Q: The target is UPF0250 protein HMPREF1052_1112 from Pasteurellaceae, or possibly one domain of it: MATEQDFEKLKEVMEFPAKMTFKVAGINREGLAADLVAVVQQYLKGDYTPRETKSSKGTYNSVSIDIVAENFDQVETLYKELAKVDGVKLVI

The starting binder is a nanobody, numbered sequentially along its chain: QVQLVETGGGLVQAGGSLRLSCAASGNTFGIFVMGWFRQAPGKQRELVAAIFSQGNTAYADSVKGRFTISRDNTKGSVYLQMNSLKPEDTAVYYCAARSVSRGGDTRSYWGRGTQVTVSS

Predicted structure:
Amino acid sequence: MATEQDFEKLKEVMEFPAKMTFKVAGINREGLAADLVAVVQQYLKGDYTPRETKSSKGTYNSVSIDIVAENFDQVETLYKELAKVDGVKLVI
Amino acid sequence: QVQLVETGGGLVQAGGSLRLSCAASGNTFGIFVMGWFRQAPGKQRELVAAIFSQGNTAYADSVKGRFTISRDNTKGSVYLQMNSLKPEDTAVYYCAARSVSRGGDTRSYWGRGTQVTVSS
Repeated sequence: MATEQDFEKLKEVMEFPAKMTFKVAGINREGLAADLVAVVQQYLKGDYTPRETKSSKGTYNSVSIDIVAENFDQVETLYKELAKVDGVKLVI
Repeated sequence: QVQLVETGGGLVQAGGSLRLSCAASGNTFGIFVMGWFRQAPGKQRELVAAIFSQGNTAYADSVKGRFTISRDNTKGSVYLQMNSLKPEDTAVYYCAARSVSRGGDTRSYWGRGTQVTVSS
């Protein structure tokens, strides 16, 4: 009935450029934020200043990165590729 | 596994309003976008509106200015306020969500749909 391709229609209706904040939660490890920025830079040229917040117990790090997407392919790619970074638990 | 349940459909006169609700339950971690699609008989399913977790929204041209998608952070529900309804808005409306898992795999979830009928 419904297929995964139905959300591809966002390519047709999203307005660009679009300011978006990717919030990434992962294990609190050395280099997490830098690895995430490197992924963003592969697809979107620019300088990025990630904002980090540790969980109260220090086990997790929440990293927020502001981007300006030029098309939906960039948006979908970033969700998928940021989720692949070692230690990442959630991308929203 | 995510379950989506739509409510709020029904019969309404042209020019009227309806508000659709979608409740998500189950393992909702990783959902980064939710939206509404609709399908009229003999037509392809079309995107109506979507809202991303960070708040960005998108609308089909045919509904801009008439429909508003929103999210209730308290209840975790997504809503579609439909104003100035037209007979051509008649369709089954489906709530949908897309998630990303660790490792980069994406998955879509769909509700059963709710009928909206707009009479002239």

Where do they meet?

A: All structures and binding changes here are computer predictions, with nothing measured in the lab. The binder's framework and CDR2 lie along the target helix bearing Phe7, Leu10 and Val13. CDR2 also reaches target Met14, Met20 and Tyr79, CDR1 touches target Tyr79 and Leu90, and CDR3 runs from target Phe7 past Glu76 to Lys89.

Q: Trial 1 changes the binder with F52N and Y59F. What happens?

A: The pair is predicted to be strongly damaging. In CDR2, Phe52 packs against target Leu10, Met14, Met20 and Tyr79, whereas Asn52 keeps only Met14. Position 59 grazes target Val13 either way. A small polar residue in a greasy patch is the likelier culprit, though the changes are not separated.

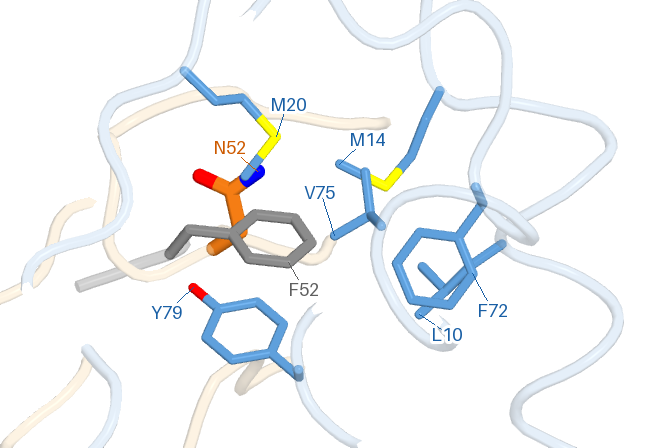
F52N, with the old side chain in gray, the new one in orange, and target residues including Leu10, Met14, Met20 and Tyr79 in blue. Here and below, any dashes link polar atoms that lie close in one sampled model; the description keeps to bonds found in a majority of the models.

Q: What about G30L, I31F and A58W in trial 2?

A: They give a large predicted loss. In CDR1, Leu30 gains packing on target Leu90 and Ile92, but Phe31 finds no stable partner. In CDR2, Trp58 keeps target Val13 and loses Met14, while binder Phe52 leaves target Leu10 and Met20. The added bulk may unseat CDR2.

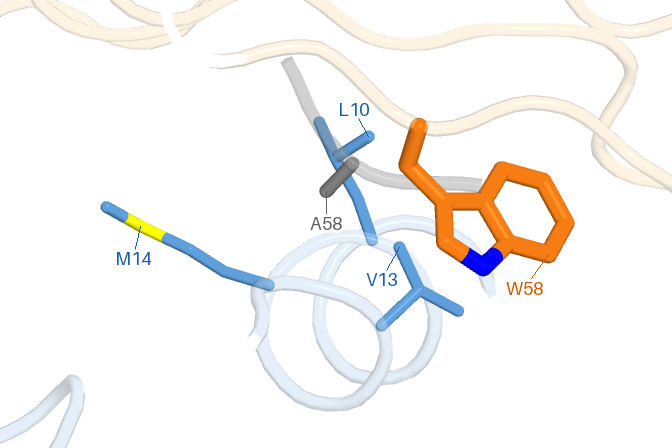
A58W beside target Leu10, Val13 and Met14.

Q: Trial 3 makes Q54N alone. How does it fare?

A: It is expected to reduce affinity. Gln54 in CDR2 hydrogen-bonds to target Tyr79, while the shorter Asn54 bonds to the backbone of target Thr21. Binder Phe52 also loses target Leu10 and Tyr79, so in this setting the switch seems to disturb neighboring packing.

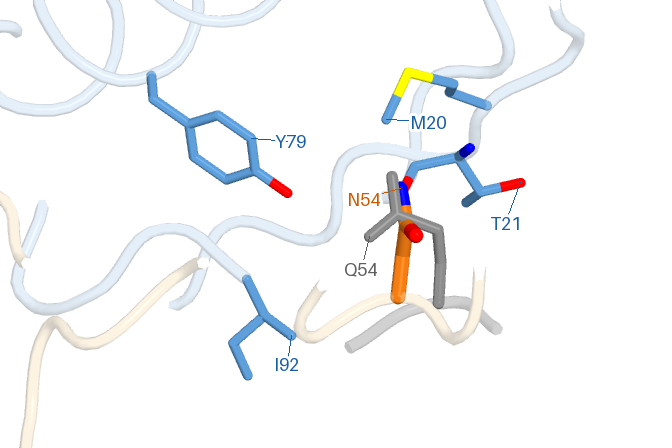
Q54N near target Thr21 and Tyr79.

Q: And R98N in trial 4?

A: This change is predicted to be neutral, and the starting design remains the current lead. Asn98 in CDR3 still packs on target Phe7 but lacks the arginine's salt bridge to target Glu76. That bridge appears dispensable here.

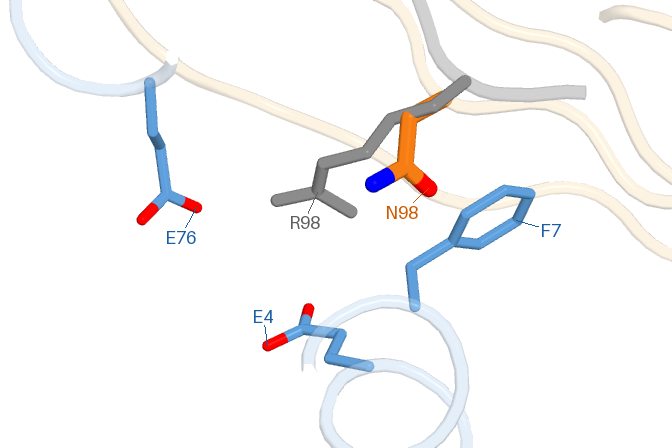
R98N with target Glu4, Phe7 and Glu76.

Q: What does A97V do in trial 5?

A: It is expected to hurt. Either residue only brushes target Phe7, but binder Arg102 loses its packing on target Lys89, and Gly103 its backbone hydrogen bond to target Ala83. A branched side chain at the base of CDR3 may shift the loop.

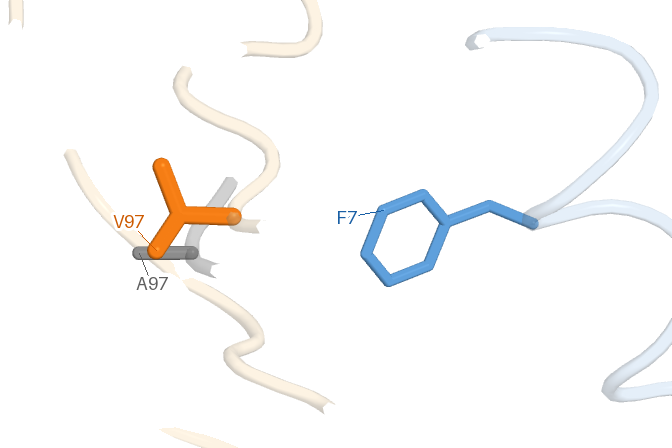
A97V next to target Phe7.

Q: Trial 6 combines F32L, R102L and G103W. What is the result?

A: The set is predicted to be highly deleterious. Leu32 in CDR1 adds target Phe72 and Glu76 to its Tyr79 contact. Leu102 moves from target Lys89 to Ala83, ending a clash of positive charges. Trp103, however, loses the glycine's backbone bond to target Ala83 and makes no lasting contact. The turn may need glycine's flexibility, but no single change can be blamed.

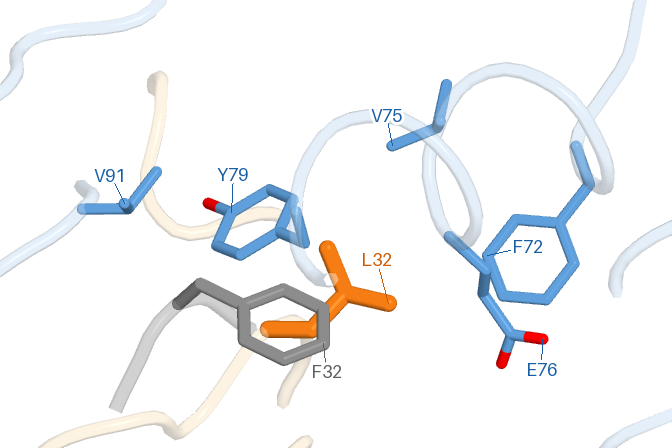
F32L with target Phe72, Glu76 and Tyr79.

Q: What comes of F29S and F52W in trial 7?

A: They bring a predicted gain, and this design becomes the current lead. Ser29 in CDR1 still packs on target Leu90. Trp52 keeps all the phenylalanine's partners and adds target Phe72 and Val75. The larger ring plausibly fills the hydrophobic patch better, although the serine may also contribute.

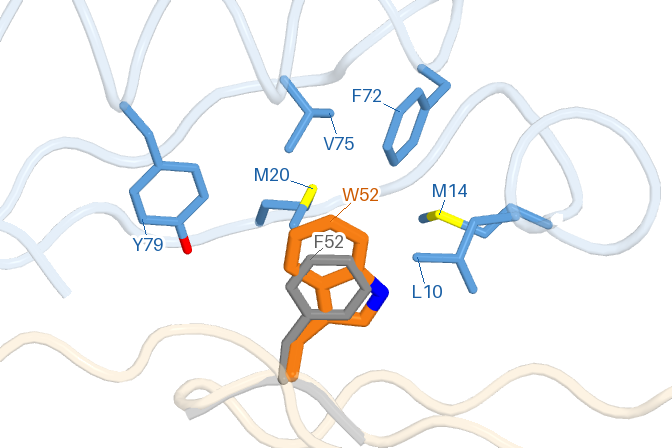
F52W among target Leu10, Met14, Met20, Phe72, Val75 and Tyr79.

Q: How does G104D do in trial 8?

A: It is expected to reduce affinity sharply. Gly104 in CDR3 skims the target helix at Lys80, Ala83 and Lys84. Asp104 forms a salt bridge with target Lys84 but sits near the negative target Glu81, and binder Gly103 loses its backbone bond. Repulsion or a stiffer turn may outweigh the new bridge.

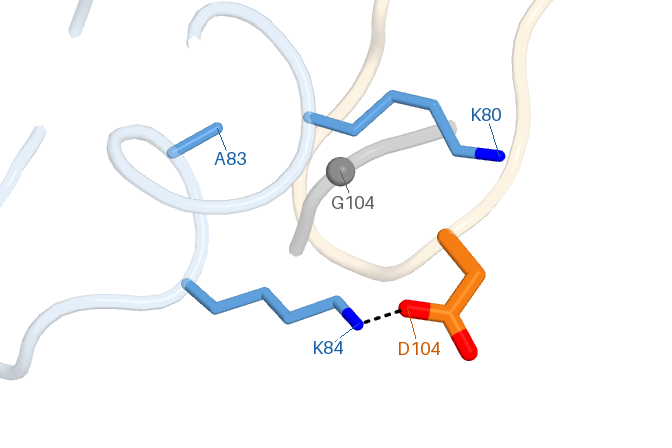
G104D beside target Lys80, Ala83 and Lys84.

Q: Trial 9 brings W52M, R102G and G103D. What is predicted?

A: A large loss is predicted. Met52 retains target Met14, Met20 and Phe72 but gives up Leu10, Val75 and Tyr79. Gly102 and Asp103 make only glancing contact near target Lys84, and the backbone bond to target Ala83 goes. Either the missing ring or the altered turn could be responsible.

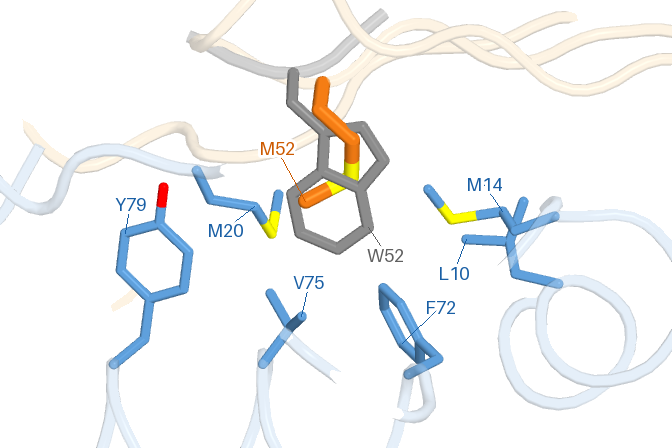
W52M with target Leu10, Met14, Met20, Phe72, Val75 and Tyr79.

Q: And F32L, A97I and V100F in trial 10?

A: Together they are expected to hurt badly. Leu32 keeps target Tyr79, and Ile97 hardly reaches target Phe7. Phe100 in CDR3 stays on target Tyr79 but trades Val91 for Lys80, while binder Trp52 loses target Leu10 and Tyr79. Crowding is possible, and branching at 97 echoes trial 5.

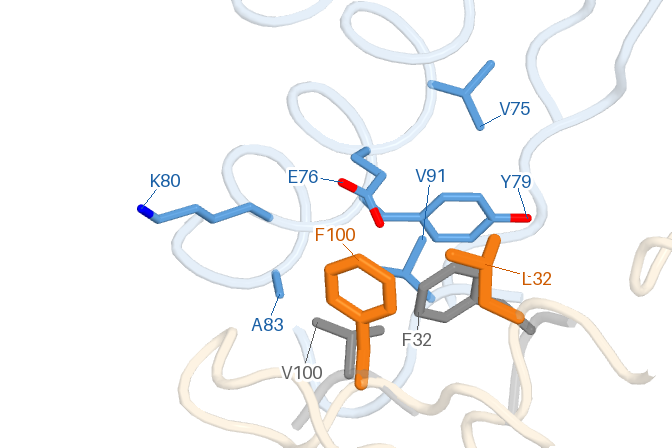
V100F and F32L near target Tyr79, Lys80 and Val91.

Q: Trial 11 makes F32G. What follows?

A: The change is predicted to be beneficial and is carried into the current lead. Gly32 gives up the packing on target Tyr79, and binder Trp52 loses target Phe72, Val75 and Tyr79. In exchange, binder Val100 and Arg102 form backbone hydrogen bonds with target Val91 and Lys89. Removing the ring may let CDR3 settle against that strand.

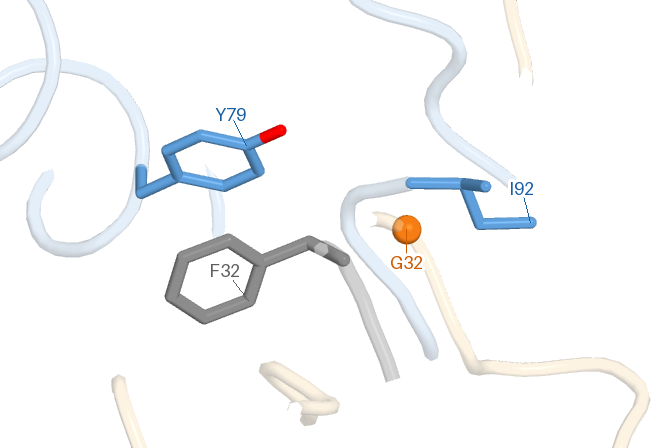
F32G near target Tyr79 and Ile92.

Q: What about A50L and S101Y in trial 12?

A: The pair is predicted to be very damaging. Both replace light contacts with packing: Leu50 in CDR2 on target Phe7 and Leu10, and Tyr101 in CDR3 on target Leu90. Binder Ala58 loses target Val13, but the contacts do not explain so large a drop.

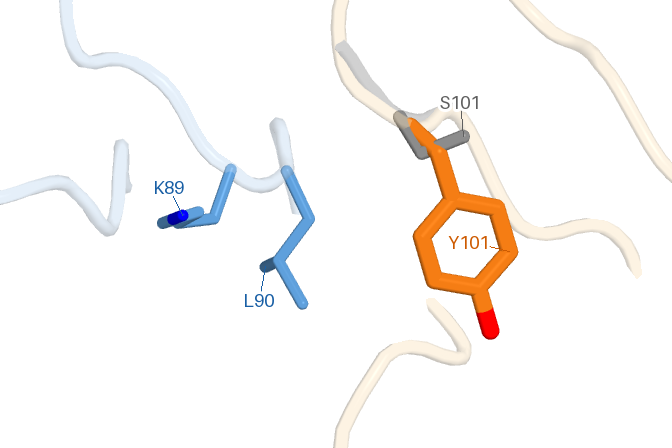
S101Y beside target Lys89 and Leu90.

Q: Trial 13 tries G30Q, R98S and G103R. How does that go?

A: It is a large predicted loss, with no reliable placement of the binder. The changes remove a glycine near target Leu90, the arginine paired with target Glu76, and the glycine bonded to target Ala83. What the new residues touch cannot be said.

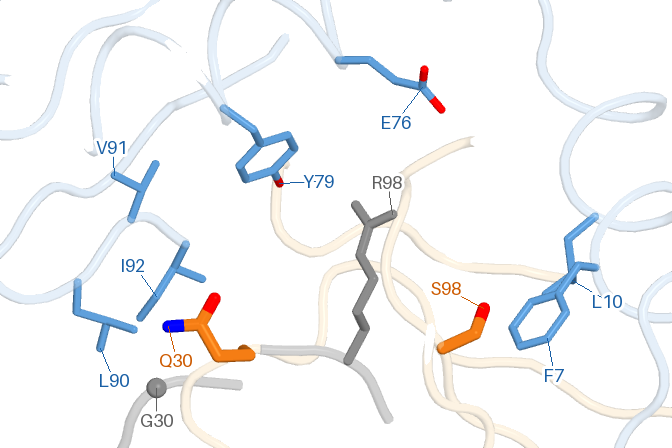
R98S and G30Q, with target residues including Phe7, Glu76 and Leu90.

Q: What do Y59V and S101R do in trial 14?

A: They are predicted to be tolerated, leaving the current lead unchanged. Val59 grazes target Val13 as the tyrosine does, and Arg101 packs on target Leu90. Position 101 can apparently take a long, flexible side chain.

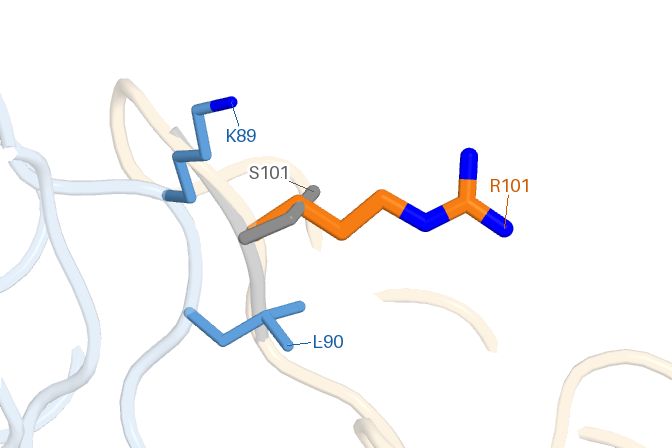
S101R beside target Lys89 and Leu90.

Q: And R98S alone in trial 15?

A: It is predicted to be strongly deleterious. Ser98 keeps target Phe7 but loses the bridge to target Glu76, and CDR3's backbone bonds to target Val91 and Lys89 disappear. Asparagine loses the same bridge harmlessly in the starting design, so charge alone is an unlikely explanation. Serine may be too small, or this lead may rely more on Arg98 to position the loop.

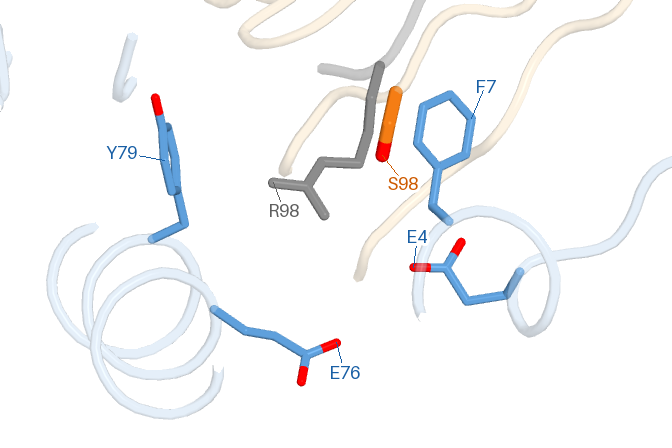
R98S with target Glu4, Phe7, Glu76 and Tyr79.

Q: Trial 16 combines G32F, Q54N and T106F. What happens?

A: The combination is expected to enhance affinity and becomes the current lead. The restored Phe32 packs on target Tyr79 and Ile92, while Asn54 loses the glutamine's hydrogen bond to target Thr21. In CDR3, Thr106 packs only on target Glu4, whereas Phe106 also covers Glu76, Tyr79 and Lys80. Binder Arg98 adds a salt bridge to target Glu4, though CDR3's backbone bonds to target Ala83, Lys89 and Val91 go. Since earlier leads favor glycine at 32 and glutamine at 54, Phe106 is a plausible source of the gain, but it is never tried alone.

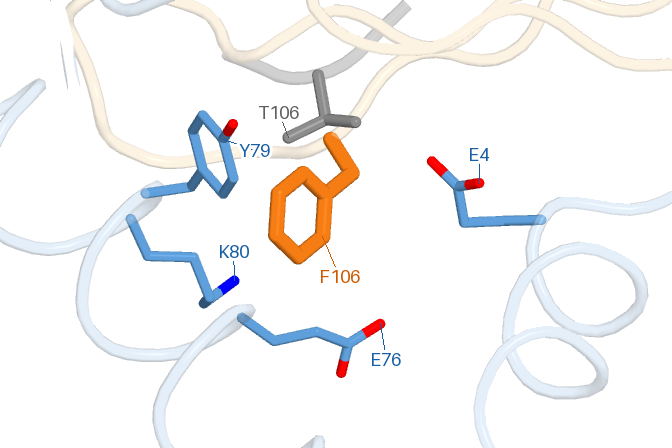
T106F with target Glu4, Glu76, Tyr79 and Lys80.

Q: Which design is best overall?

A: The trial 16 design, which carries F29S, F52W, Q54N and T106F. It has a confidently modelled interface and a large predicted gain over the start. Its sequence is: QVQLVETGGGLVQAGGSLRLSCAASGNTSGIFVMGWFRQAPGKQRELVAAIWSNGNTAYADSVKGRFTISRDNTKGSVYLQMNSLKPEDTAVYYCAARSVSRGGDFRSYWGRGTQVTVSS

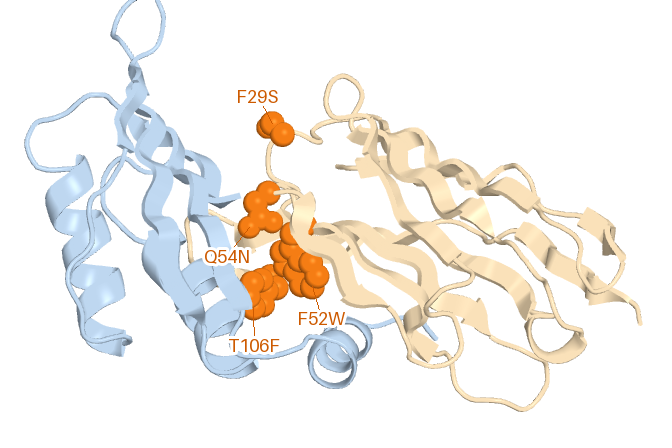
The final complex, with the target in pale blue, the binder in pale orange, and side chains that differ from the start as orange spheres.

Q: What does this target want from a binder?

A: The predictions favor hydrophobic cover for target Phe7, Leu10 and Val13, supplied by binder Val33, Phe37, Leu47, Ala58, Ala96 and Trp110. They favor a large aromatic at binder position 52 against target Leu10, Met14 and Met20. Target Tyr79 can be covered by binder Phe32 and Phe106, although glycine at 32 supports an alternative arrangement with CDR3 bonded to the target strand. Binder Arg98 complements target Glu4 and Glu76, and binder Lys64 pairs with target Glu15.

The predictions disfavor valine at binder position 97, serine at 98 and aspartate at 104. Less certainly, because the changes come in groups, they disfavor non-aromatic residues at 52, bulk at 50 or 58, and replacing Gly30 or Gly103. Throughout, a new contact appears to be worth only as much as its effect on the surrounding loops allows.